The target was a bacterial flavin reductase like domain-containing protein.

Target sequence: MHKTIEPKIFYFGTPVVLISTLNENGTPNLAPMSSAWWLNQSCMLGMSENSQTVTNLIRERECVLNLPSAALVCSVDKLALTTGKRHILEEKRNMGYEYVEDKFNRANLTAGFAQLVKAPVVNECLVQLEAIVKNIHSFDEPSAIKAIEMKIIKTHIDESILVKGKKNYIDPEKWKPLIMNFCDFFSLGGKIHPSRLAKPFISQYDND

Starting antibody Fv, numbered sequentially along each chain: VH: QVQLQQSGAELVKPGASVKLSCKASGYTFDDYWMNWVRQRPEQGLEWIGWIFPNNGETQYNEKFKGKATLTTDTSSSTAYMQLSRLTSEDSAVYFCARNLASSAFDYWGQGTLVTVSA VL: DIVMTQSPATLSVTPGDRVSLSCRASQSSRKYLHWYQQKSHESPRLLIKYDSRLESGIPSRFSGSGSGSDFTLSINSVEPEDVGVYYCQNNKGLRVTFGAGTKLELK

All structures and binding effects were predicted from modelled interfaces, and none was measured.

The first mutant combined VH p.Leu100His with VL p.Arg53Met, and predicted binding fell sharply. In the starting design, VH Leu100 in CDR-H3 had packed against target Leu116 and Ile153, and VL Arg53 in CDR-L2 against target Phe113. The mutant could not be placed reliably on the target. Polar histidine may have suited the aliphatic patch poorly, but neither mutation was tested alone. The starting design remained the template.

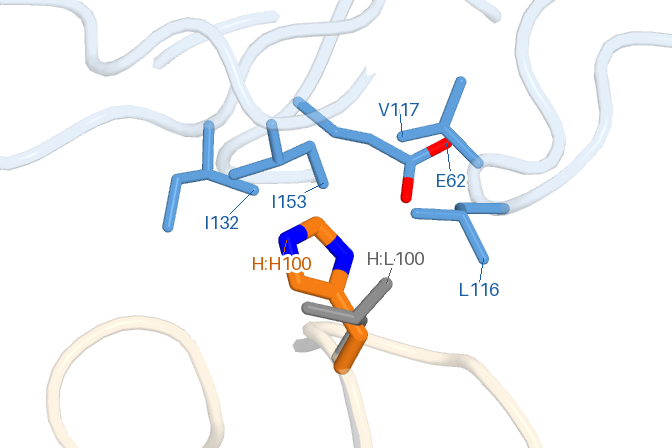
VH p.Leu100His, laid onto the earlier design's pose near target Leu116 and Ile153, with the old side chain gray, the new one orange and target residues blue. Throughout, dashed lines are the polar contacts of just the one model drawn; the text counts only contacts that most of the models share.

Consider next VH p.Phe52Tyr with VH p.Asn54Tyr, which together improved predicted binding. In CDR-H2, Phe52 had rested on target Ile132, whereas Tyr52 packed against and hydrogen-bonded to target Lys134. VH Tyr54 gave up the asparagine's hydrogen bond to that lysine but kept the packing, and reached target Glu149 for further packing and a hydrogen bond. Tyrosine probably suited this strand surface by offering both a ring and a hydroxyl. The pair entered the template, their separate contributions unknown.

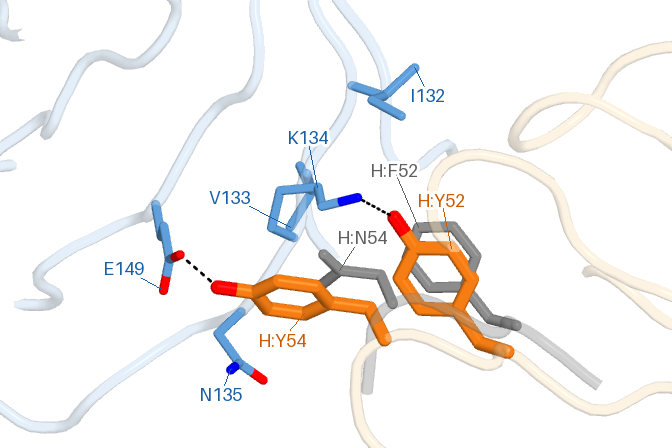
VH p.Phe52Tyr and p.Asn54Tyr beside target Ile132, Lys134 and Glu149.

The VH p.Ser102Asp mutant, set against this template, was a far weaker binder in the model. The CDR-H3 serine had hydrogen-bonded to target Glu60 and Glu62. Aspartate formed a salt bridge with target Lys118, but brought negative charge close to both glutamates, and the repulsion probably outweighed the gain.

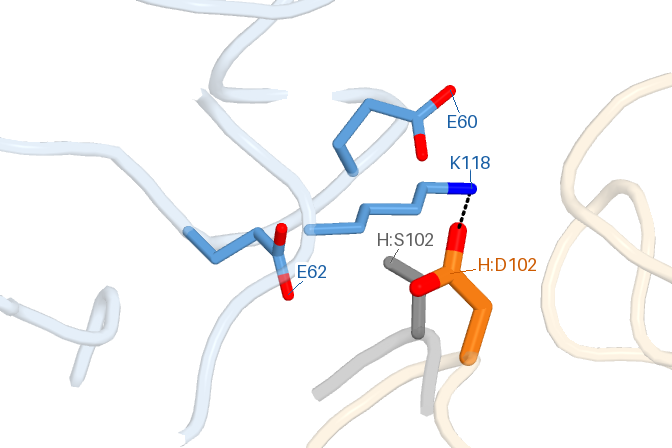
VH p.Ser102Asp among target Glu60, Glu62 and Lys118.

For VL p.Lys31Asn, in CDR-L1, weaker binding was computed. Like lysine, asparagine packed on target Gly26 and bonded through its backbone to target Lys118, and it even added a hydrogen bond to the Gly26 backbone. These contacts did not explain the decline. Lysine was retained.

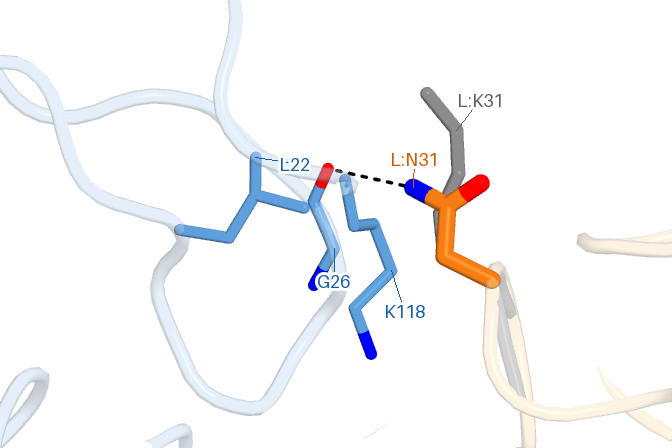
VL p.Lys31Asn near target Gly26 and Lys118.

The predicted verdict on VL p.Tyr32Phe was neutral. Removing the hydroxyl from this CDR-L1 ring cost hydrogen bonds to target Glu60 and the backbone of target Glu24. The ring still lay against Glu60, however, and now also met target Lys118. New hydrogen bonds from VH Ser102, VL Lys92 and VL Gly93 may have offset the losses. The template kept tyrosine.

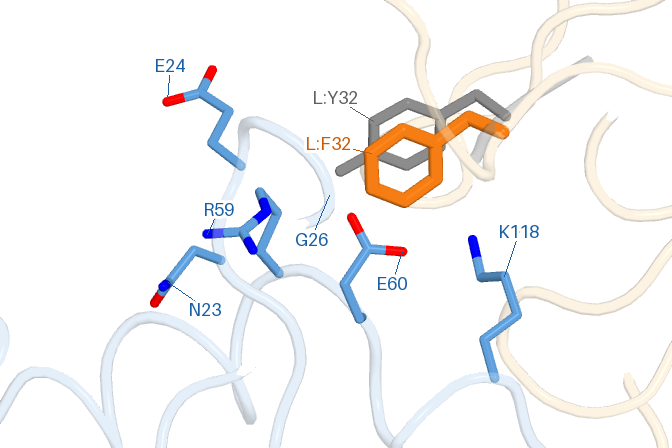
VL p.Tyr32Phe with target Glu24, Glu60 and Lys118.

With VH p.Asp31Asn, predicted binding went up. The CDR-H1 aspartate had formed salt bridges with target Lys134 and Lys151. Asparagine exchanged these for a hydrogen bond to Lys134 and stayed packed on target Ile132, while VH Tyr52 shifted its hydrogen bond to the backbone of target Val133. A neutral amide may have been easier to bury beside isoleucine than a carboxylate. This mutant became the template.

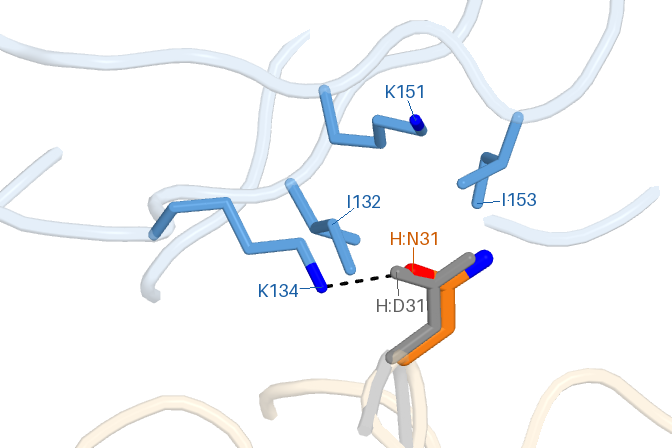
VH p.Asp31Asn beside target Ile132, Lys134 and Lys151.

Pairing VH p.Asp30Glu with VL p.Arg53Leu worsened predicted binding. VH Asp30 had hydrogen-bonded through its backbone to target Lys134, which the longer glutamate only grazed. VL Arg53 had packed on target Phe113 and bonded to the backbone of target Ala114, whereas leucine found no lasting contact. Either change could have been responsible, and neither was kept.

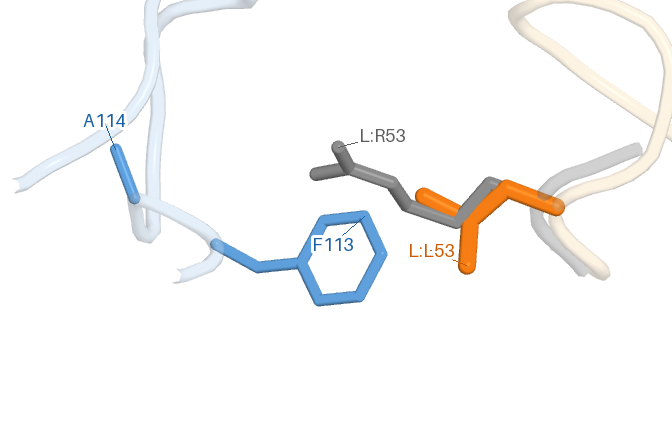
VL p.Arg53Leu near target Phe113 and Ala114.

The VL p.Leu94Ser mutant was predicted to bind far more weakly than the template. This CDR-L3 leucine had lain against target Arg61, whose long side chain offers a surface for nonpolar packing. Serine, small and polar, made no persistent contact. VH Ala101 and Ser102 also lost their contacts with target Glu62, suggesting that the leucine helped to seat CDR-H3.

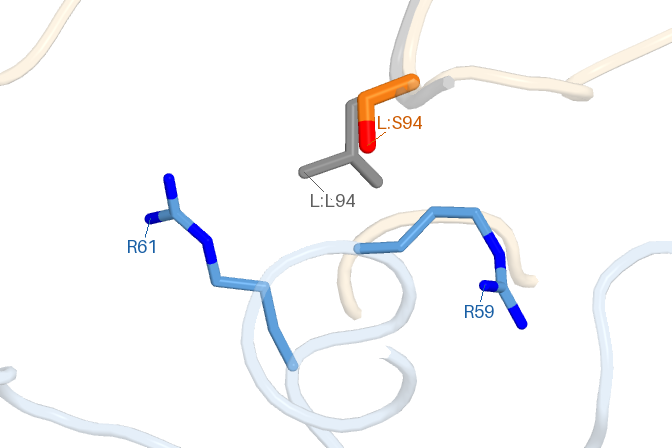
VL p.Leu94Ser near target Arg59 and Arg61.

The computation for VH p.Tyr52Leu gave much weaker binding. Leucine lost both the hydrogen bond to the target's Val133 backbone and the packing on its Lys134, and merely brushed its Arg61. VH Asn31 also came away from target Ile132. A branched side chain apparently could not replace the broad ring and its hydroxyl.

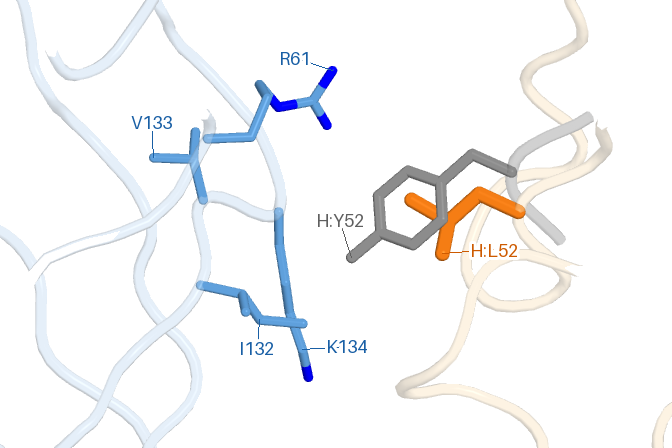
VH p.Tyr52Leu with target Arg61, Val133 and Lys134.

VL p.Tyr50Asn was judged neutral in the model. Both residues packed on target Lys118, so this CDR-L2 position did not seem to require a ring. VL Arg53 lost its packing on target Phe113, while VH Ser102 gained hydrogen bonds to target Lys118 and the Glu60 backbone. The template was unchanged.

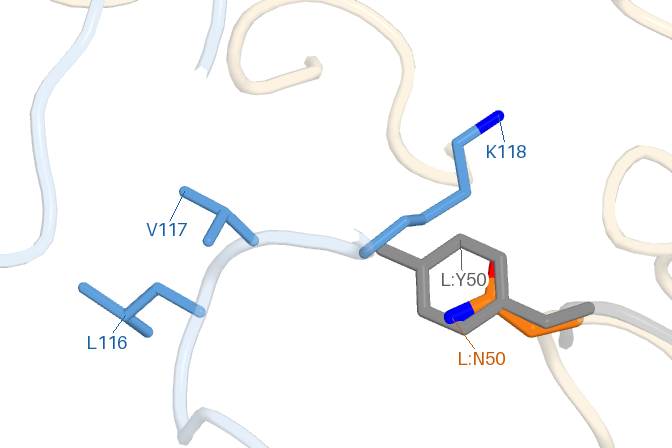
VL p.Tyr50Asn beside target Lys118.

When VH p.Tyr54Phe was combined with VL p.Leu94Ile, predicted binding went down. VH Phe54 still packed on target Lys134 but, lacking the hydroxyl, lost the hydrogen bond to target Glu149 along with the packing there. VL Ile94, branched closer to its backbone than leucine, left target Arg61 and scarcely reached target Arg59. Both conservative mutations thus removed contacts, though their costs could not be separated. Neither was carried forward.

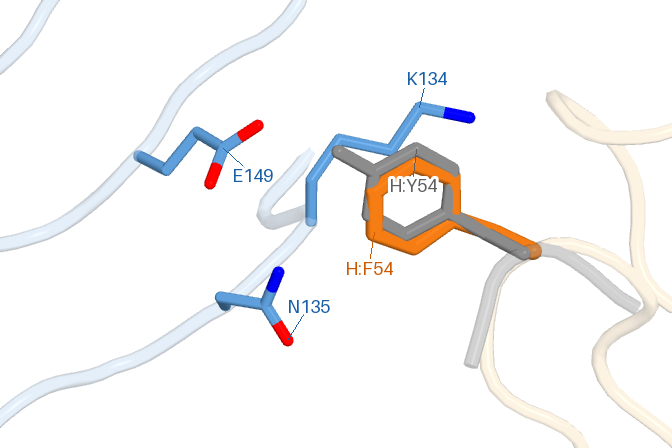
VH p.Tyr54Phe with target Lys134 and Glu149.

Consider VL p.Arg53Ala, which left predicted binding about the same. Alanine gave up the arginine's contacts with target Phe113 and Ala114, so these appeared dispensable. That cast suspicion on the VH mutations in the two earlier mutants that had altered VL Arg53, although methionine or leucine might have carried penalties of their own. Arginine stayed in the template.

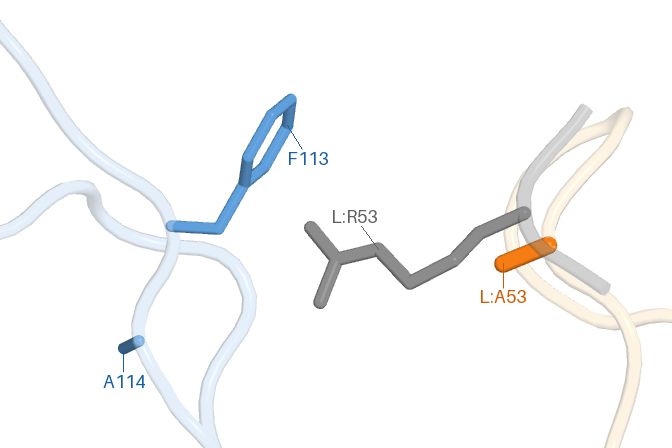
VL p.Arg53Ala near target Phe113 and Ala114.

Set against the template, the VH p.Trp33Tyr mutant was a stronger predicted binder. The CDR-H1 tryptophan had packed on target Arg61, whereas tyrosine hydrogen-bonded to it. VH Ser102 gained bonds to target Lys118 and the Glu60 backbone but lost one to target Glu62, and VH Leu100 slipped off target Leu116. A smaller ring with a hydroxyl plausibly matched the arginine's charged tip better. The mutation joined the template.

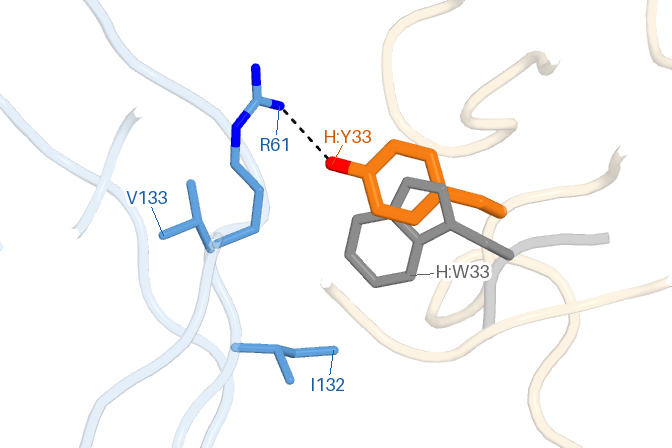
VH p.Trp33Tyr beside target Arg61.

Far weaker binding was computed for VH p.Tyr52His. Histidine hardly reached target Val133 and lost the packing on target Lys134. The hydrogen bonds from VH Tyr33 to target Arg61 and from VH Ser102 to target Glu60 also disappeared. As with leucine, the shorter side chain probably failed to span this site, even though it was aromatic.

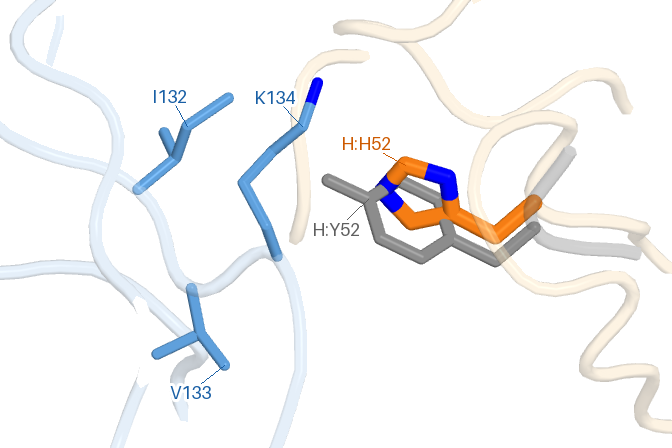
VH p.Tyr52His near target Val133 and Lys134.

For VH p.Thr28Glu, the predicted verdict was neutral. Neither threonine nor glutamate at this CDR-H1 position made stable contact with the target, so the added charge presumably had no partner. Threonine was retained.

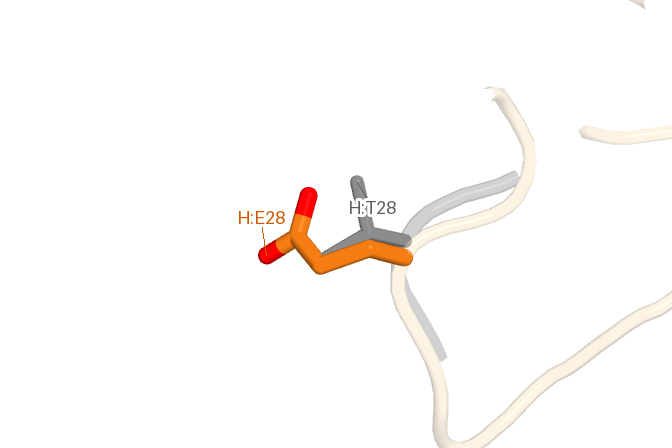
VH p.Thr28Glu, with no target residue close enough to be drawn.

The best design overall carried VH p.Asp31Asn, p.Trp33Tyr, p.Phe52Tyr and p.Asn54Tyr, with VL unchanged. Its interface was modelled with confidence, and its predicted binding far exceeded that of the starting design.

Final sequence: VH: QVQLQQSGAELVKPGASVKLSCKASGYTFDNYYMNWVRQRPEQGLEWIGWIYPYNGETQYNEKFKGKATLTTDTSSSTAYMQLSRLTSEDSAVYFCARNLASSAFDYWGQGTLVTVSA VL: DIVMTQSPATLSVTPGDRVSLSCRASQSSRKYLHWYQQKSHESPRLLIKYDSRLESGIPSRFSGSGSGSDFTLSINSVEPEDVGVYYCQNNKGLRVTFGAGTKLELK

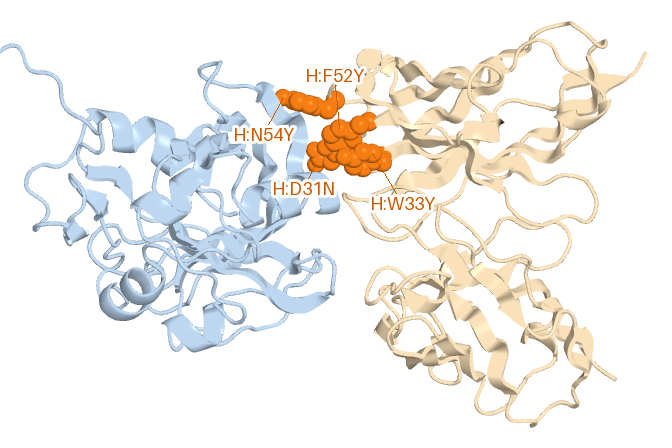
The whole final complex, with the target pale blue, the binder pale orange and the side chains that differ from the start as orange spheres.

The predictions favored a binder that engaged two parts of this target. Along the strands bearing Ile132 to Lys134 and Glu149, they favored tyrosine at VH 52 and 54, combining packing with hydrogen bonds, and a neutral amide at VH 31. VH Leu100 supplied nonpolar contact with target Ile132 and Ile153. Around target Glu60 and Arg61, they favored a small, uncharged hydrogen-bonding residue at VH 102, tyrosine at VH 33 and leucine at VL 94, with VH Glu57 providing a salt bridge to the arginine. Lysine was preferred to asparagine at VL 31, for unclear reasons, whereas VH 28 and VL 32, 50 and 53 each tolerated a substitution.

The clearest things to avoid, according to the predictions, were negative charge at VH 102 beside the target's glutamates, leucine or histidine at VH 52, and a small polar residue at VL 94. Histidine at VH 100 was also suspect, though never tested alone.